Side-chain replacements in a minibinder against phosphoglycolate phosphatase

The starting design is a helical minibinder of 88 residues that sits against a helical patch of phosphoglycolate phosphatase from Alphaproteobacteria. All structures and binding outcomes here are computed predictions, and none was measured in an assay.

Target sequence: MSVLVFDLDGTLVDTIADLTATLNAVLTGAGHPAVPVETMRVAAGQGARVMLREGLALSGTRLAEEEIDPLYTAFLAHYEAHIADFSRPFPGAVAAIEALRAEGWRCAVCTNKLERLARPLLDALDLTRLFEAVVGGDTFQRAKPHAEPVLGAIARAGGAARGSVMIGDSATDINAARAAGLPVVAVDFGYTAIPVRDLGPDRIISHYDRLAEAVAAVSRGVAMGQN

Starting design: SIIITPEHFEYALKNKNPAYFYRVARKAEDIEKFTPLVQAFAEQAMRENTDISLAYALYTLLYAVKEKPKNKVFKRLLKQFEEALASR

Binder helix 4 covers a largely nonpolar surface. Its Asp51 rests on target Ala74, and Ile52 meets target Val26, Gly29 and Ala74. Ala55 lies against target Pro70, Thr73 and Ala74, and Tyr56 leans on the same proline. Tyr59 touches target Asp69, Pro70 and Thr73, hydrogen bonding to the threonine.

Binder helix 2 faces an acidic edge. Its Tyr22 hydrogen bonds to the backbone of target Glu66 and touches Pro70, while Arg23 and Arg26 form salt bridges with target Glu67 and Glu66, respectively. Each round modifies the best design so far, called the template, and is compared with it.

The first round combines Ile52→His + Tyr56→Ile + Tyr59→Phe, and predicted binding is weaker. The variant cannot be placed reliably on the target, so its contacts are unknown. A polar ring beside target Val26, or loss of the hydroxyl that bonds to target Thr73, could be costly, but the replacements cannot be judged separately.

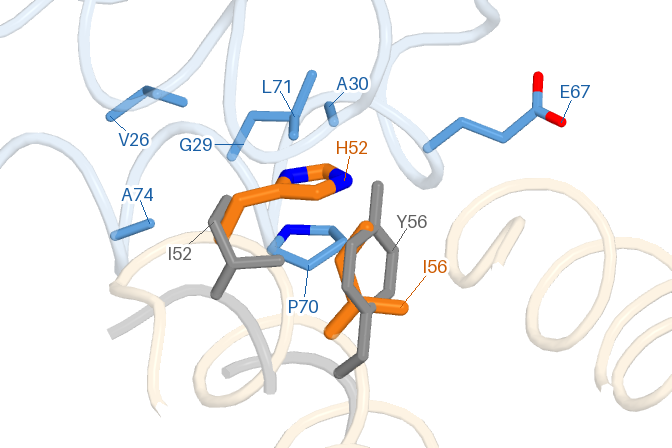
Ile52→His and Tyr56→Ile near target Val26, Gly29, Pro70 and Ala74, with old side chains gray, new ones orange and target residues blue. In every panel, a dashed line is a polar contact in that particular model; a bond that most other predictions lack is treated as absent in the text.

Ile52→Val comes out ahead in the prediction and becomes the template. Valine keeps the contacts with target Val26 and Gly29 and exchanges Ala74 for Ala30. A branched side chain one carbon shorter probably settles more comfortably against these small residues.

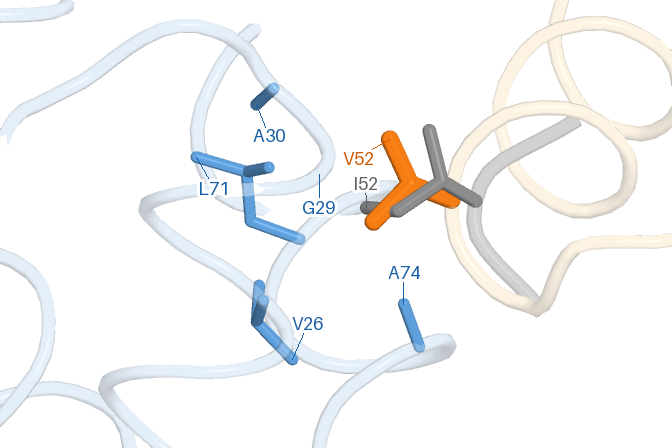
Ile52→Val beside target Val26, Gly29, Ala30 and Ala74.

With Asp51→Arg, predicted affinity falls sharply. Aspartate rests on target Ala74, whereas the arginine variant has no dependable binding geometry. Its length or reversed charge may be responsible, though no contacts are available to show this.

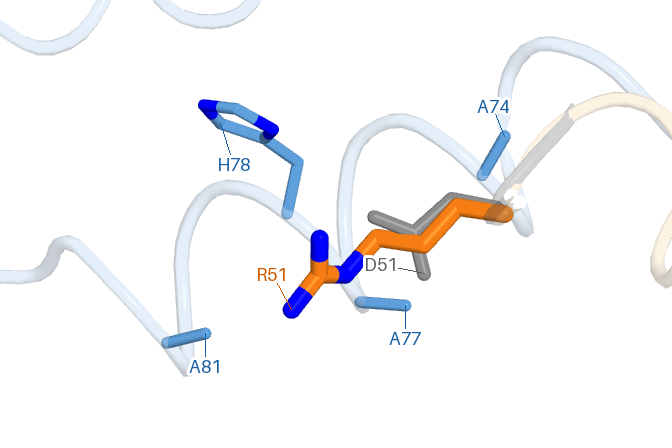
Asp51→Arg with target Ala74, Ala77 and His78.

Asp51→Val leaves predicted binding about the same. Valine retains target Ala74 and adds Ala77, a reasonable nonpolar match that brings no evident benefit. The template keeps aspartate.

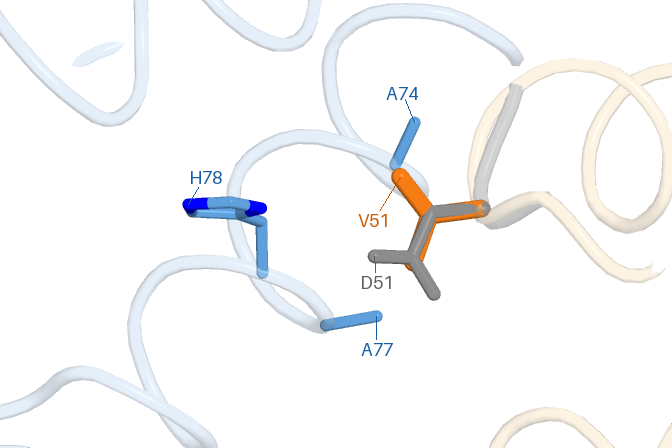
Asp51→Val facing target Ala74, Ala77 and His78.

Next, Val52→Phe + Tyr56→Val + Tyr59→Asn underperforms in silico by a wide margin, and no trustworthy arrangement of the complex emerges. In the template, Val52 fits against target Val26, Gly29 and Ala30, Tyr56 covers target Pro70 and Leu71, and Tyr59 bonds to target Thr73. Crowding the first site while removing both rings from around the proline is a plausible explanation, with no way to apportion the loss.

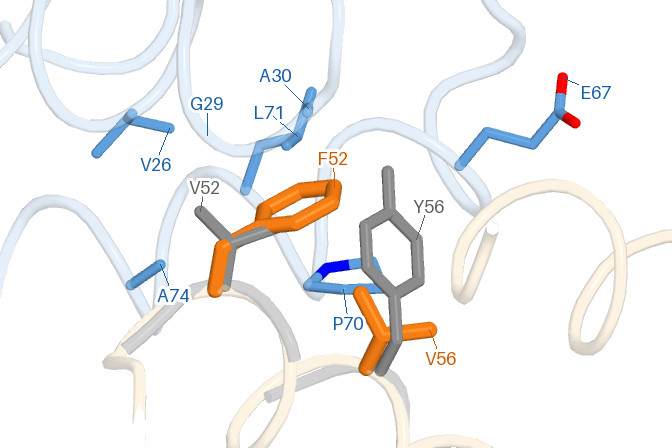
Val52→Phe and Tyr56→Val, superimposed on the template's pose, near target Val26, Gly29, Pro70 and Leu71.

Tyr59→His is expected to enhance affinity greatly, and it is carried forward. Histidine touches target Asp69, Pro70 and Thr73 and hydrogen bonds to Thr73, just as tyrosine does, so these contacts do not explain the gain. Perhaps the shorter ring makes that bond with better geometry while still covering the surface.

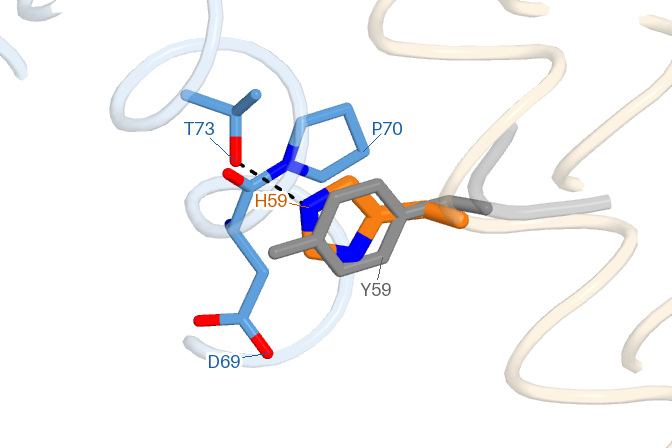
Tyr59→His beside target Asp69, Pro70 and Thr73.

Asp51→Val, tried on this new template, again finishes about level in the prediction and is not kept. Aspartate now reaches target Ala74, Ala77 and His78, and valine meets the same residues. The negative charge appears dispensable.

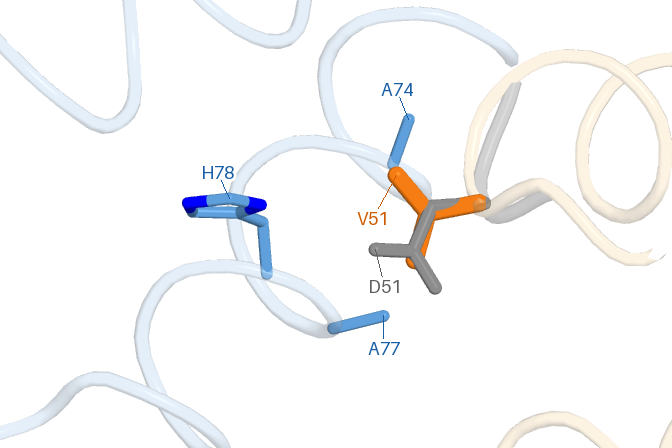
Asp51→Val alongside target Ala74, Ala77 and His78.

Predicted binding is much weaker with Pro6→Glu + Tyr22→Phe + Arg23→Tyr. Binder position 6 has no lasting contact with the target in either form. Phe22 still touches target Pro70 but lacks the hydroxyl that bonds to the Glu66 backbone. Tyr23 only grazes target Glu67, where arginine made a salt bridge. Binder Arg26 picks up a bridge to that glutamate, apparently without making up the deficit. The lost polar interactions are the likely cause, although neither is tested alone.

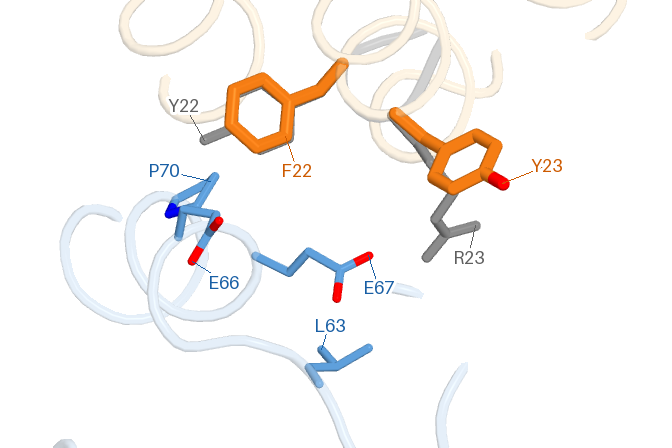
Tyr22→Phe and Arg23→Tyr near target Glu66, Glu67 and Pro70.

His59→Asn comes out far behind in the prediction. Asparagine preserves the hydrogen bond to target Thr73 and the contact with Pro70, but no longer lies closely against Asp69 or Thr73. Binder Asp51 also loses touch with target Ala74. This suggests that the hydrogen bond is insufficient and that the histidine ring's surface matters too.

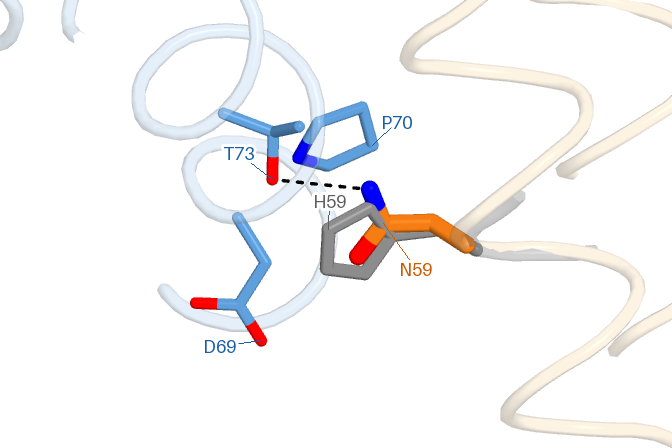
His59→Asn with target Asp69, Pro70 and Thr73.

After Asp51→His, predicted affinity is essentially unchanged, and the template stands. Both side chains meet target Ala74, Ala77 and His78, a patch that seems to accept quite different residues of moderate size.

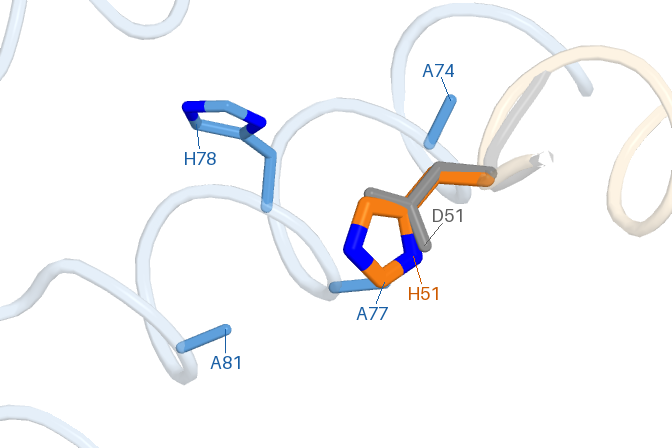
Asp51→His near target Ala74, Ala77 and His78.

The combination Asp51→Val + Tyr56→Phe + Phe81→Ile outperforms the template in silico, and all three replacements are carried forward. Val51 keeps target Ala74 and Ala77 but gives up His78. Phe56 covers target Pro70 and Leu71 as tyrosine did, and binder position 81, on helix 5, has no persistent target contact before or after. Shedding a hydroxyl may suit this nonpolar surface, and Ile81 might alter the binder's own packing. Valine alone was neutral earlier, but the gain can only be assigned to the set.

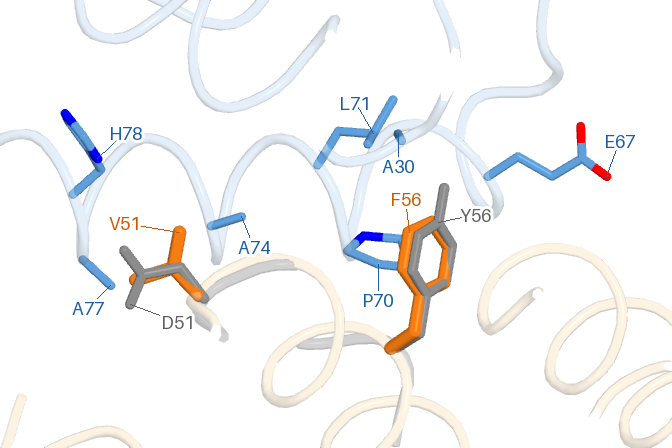
Asp51→Val and Tyr56→Phe with target Pro70, Leu71, Ala74 and Ala77.

Ala55→His is expected to reduce affinity substantially. Histidine stays against target Thr73 and Ala74 and adds a hydrogen bond to Thr73, but loses alanine's contact with Pro70. Binder Val51 also parts from target Ala77. The larger side chain probably props the helices apart, costing more than the bond returns.

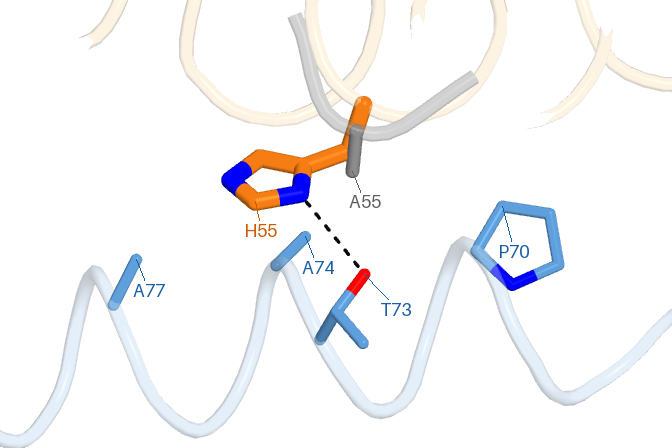
Ala55→His among target Pro70, Thr73, Ala74 and Ala77.

Predicted affinity falls with Arg26→His. In the template, the binder's arginine lies against target Glu66, while histidine makes no sustained contact. Being shorter and mostly uncharged, it is presumably less able to engage the acidic edge.

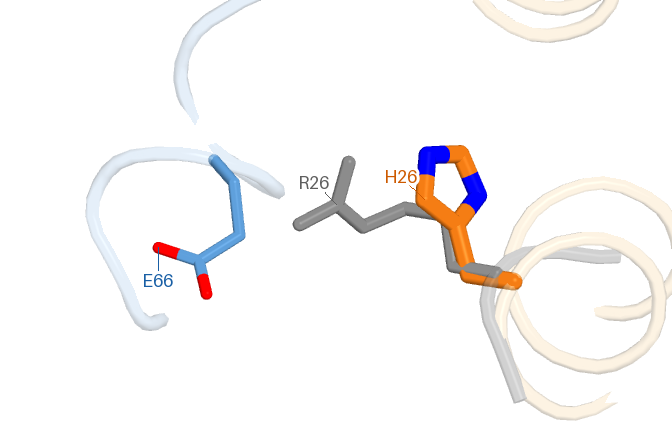
Arg26→His and target Glu66.

Phe56→Lys underperforms heavily in silico. Phenylalanine covers target Pro70 and Leu71, whereas the lysine variant's placement is too uncertain to interpret. A flexible, charged chain is likely a poor substitute for a flat ring over these nonpolar residues.

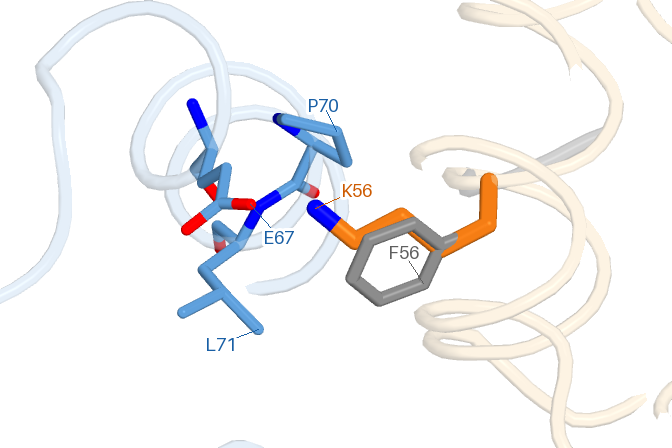
Phe56→Lys, overlaid on the template's pose, near target Glu67, Pro70 and Leu71.

Val51→Ser comes out behind in the prediction. Serine keeps target Ala74, touches His78 and hydrogen bonds to its backbone, but loses Ala77. It may simply be too small to cover this patch well, and an exposed hydrogen bond must compete with water.

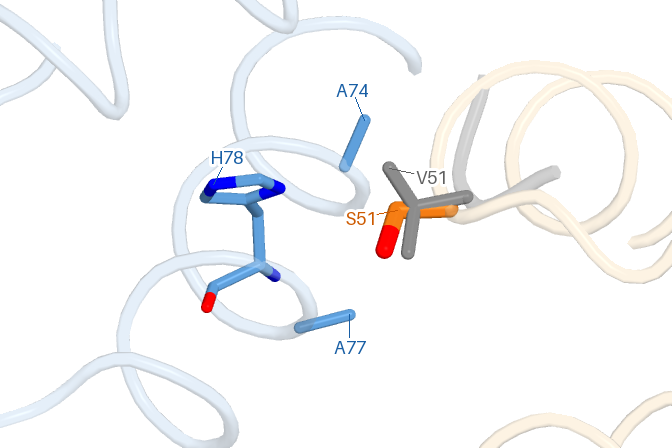
Val51→Ser beside target Ala74, Ala77 and His78.

With Val51→Asp + Ala55→Gly + Phe56→Tyr, predicted binding is far weaker. Asp51 adds target His78 to valine's contacts, and Tyr56 retains target Pro70 and Leu71. Gly55 only brushes target Pro70 and Thr73 and loses Ala74, while binder Leu58 now meets target Thr73. Glycine removes a methyl group and tends to destabilize helices, which makes it a reasonable suspect. However, the other replacements undo part of an earlier favorable set, so it cannot take the blame alone.

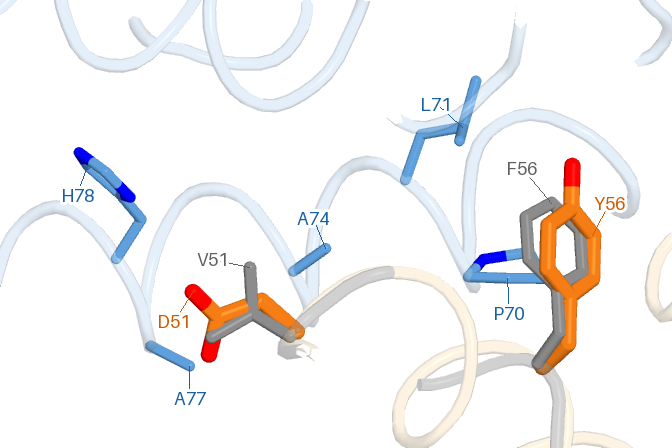
Val51→Asp and Phe56→Tyr near target Pro70, Leu71, Ala74 and His78.

The best design overall carries Asp51→Val + Ile52→Val + Tyr56→Phe + Tyr59→His + Phe81→Ile. It comes out far ahead of the starting design in the prediction, and its interface is modelled with confidence.

Final design: SIIITPEHFEYALKNKNPAYFYRVARKAEDIEKFTPLVQAFAEQAMRENTVVSLAFALHTLLYAVKEKPKNKVFKRLLKQIEEALASR

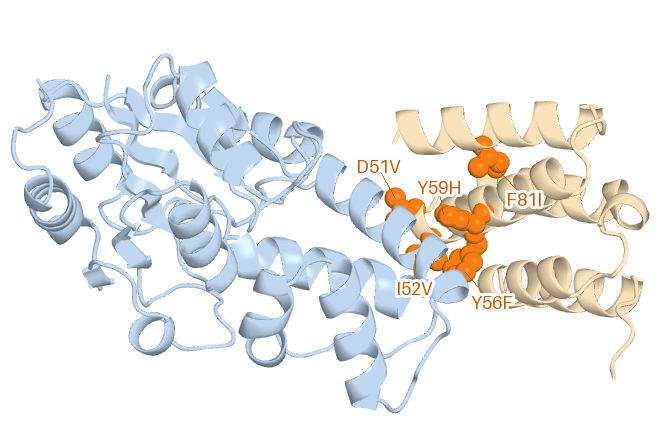
The whole final complex, with the target pale blue, the binder pale orange and side chains that differ from the start as orange spheres.

For this target, the predictions favor a close, mostly nonpolar fit of binder helix 4 around target Pro70, Thr73 and Ala74. That means a compact valine at binder position 52, alanine at 55 and an aromatic ring at 56, phenylalanine in the best design. At 59, histidine is strongly preferred to tyrosine or asparagine, although all of them hydrogen bond to target Thr73. Binder position 51 is more tolerant, accepting valine, aspartate or histidine. On helix 2, the predictions favor keeping Arg26 against target Glu66 and, on joint evidence only, Tyr22 and Arg23 for their bonds to target Glu66 and Glu67.

The predictions disfavor arginine or serine at binder position 51, histidine at 55 or 26, and lysine at 56. Rings at 52 and glycine at 55 are suspect as well, though seen only in combinations. A new hydrogen bond gained at the expense of close nonpolar contact, as at 51 and 55, is not expected to help on this surface.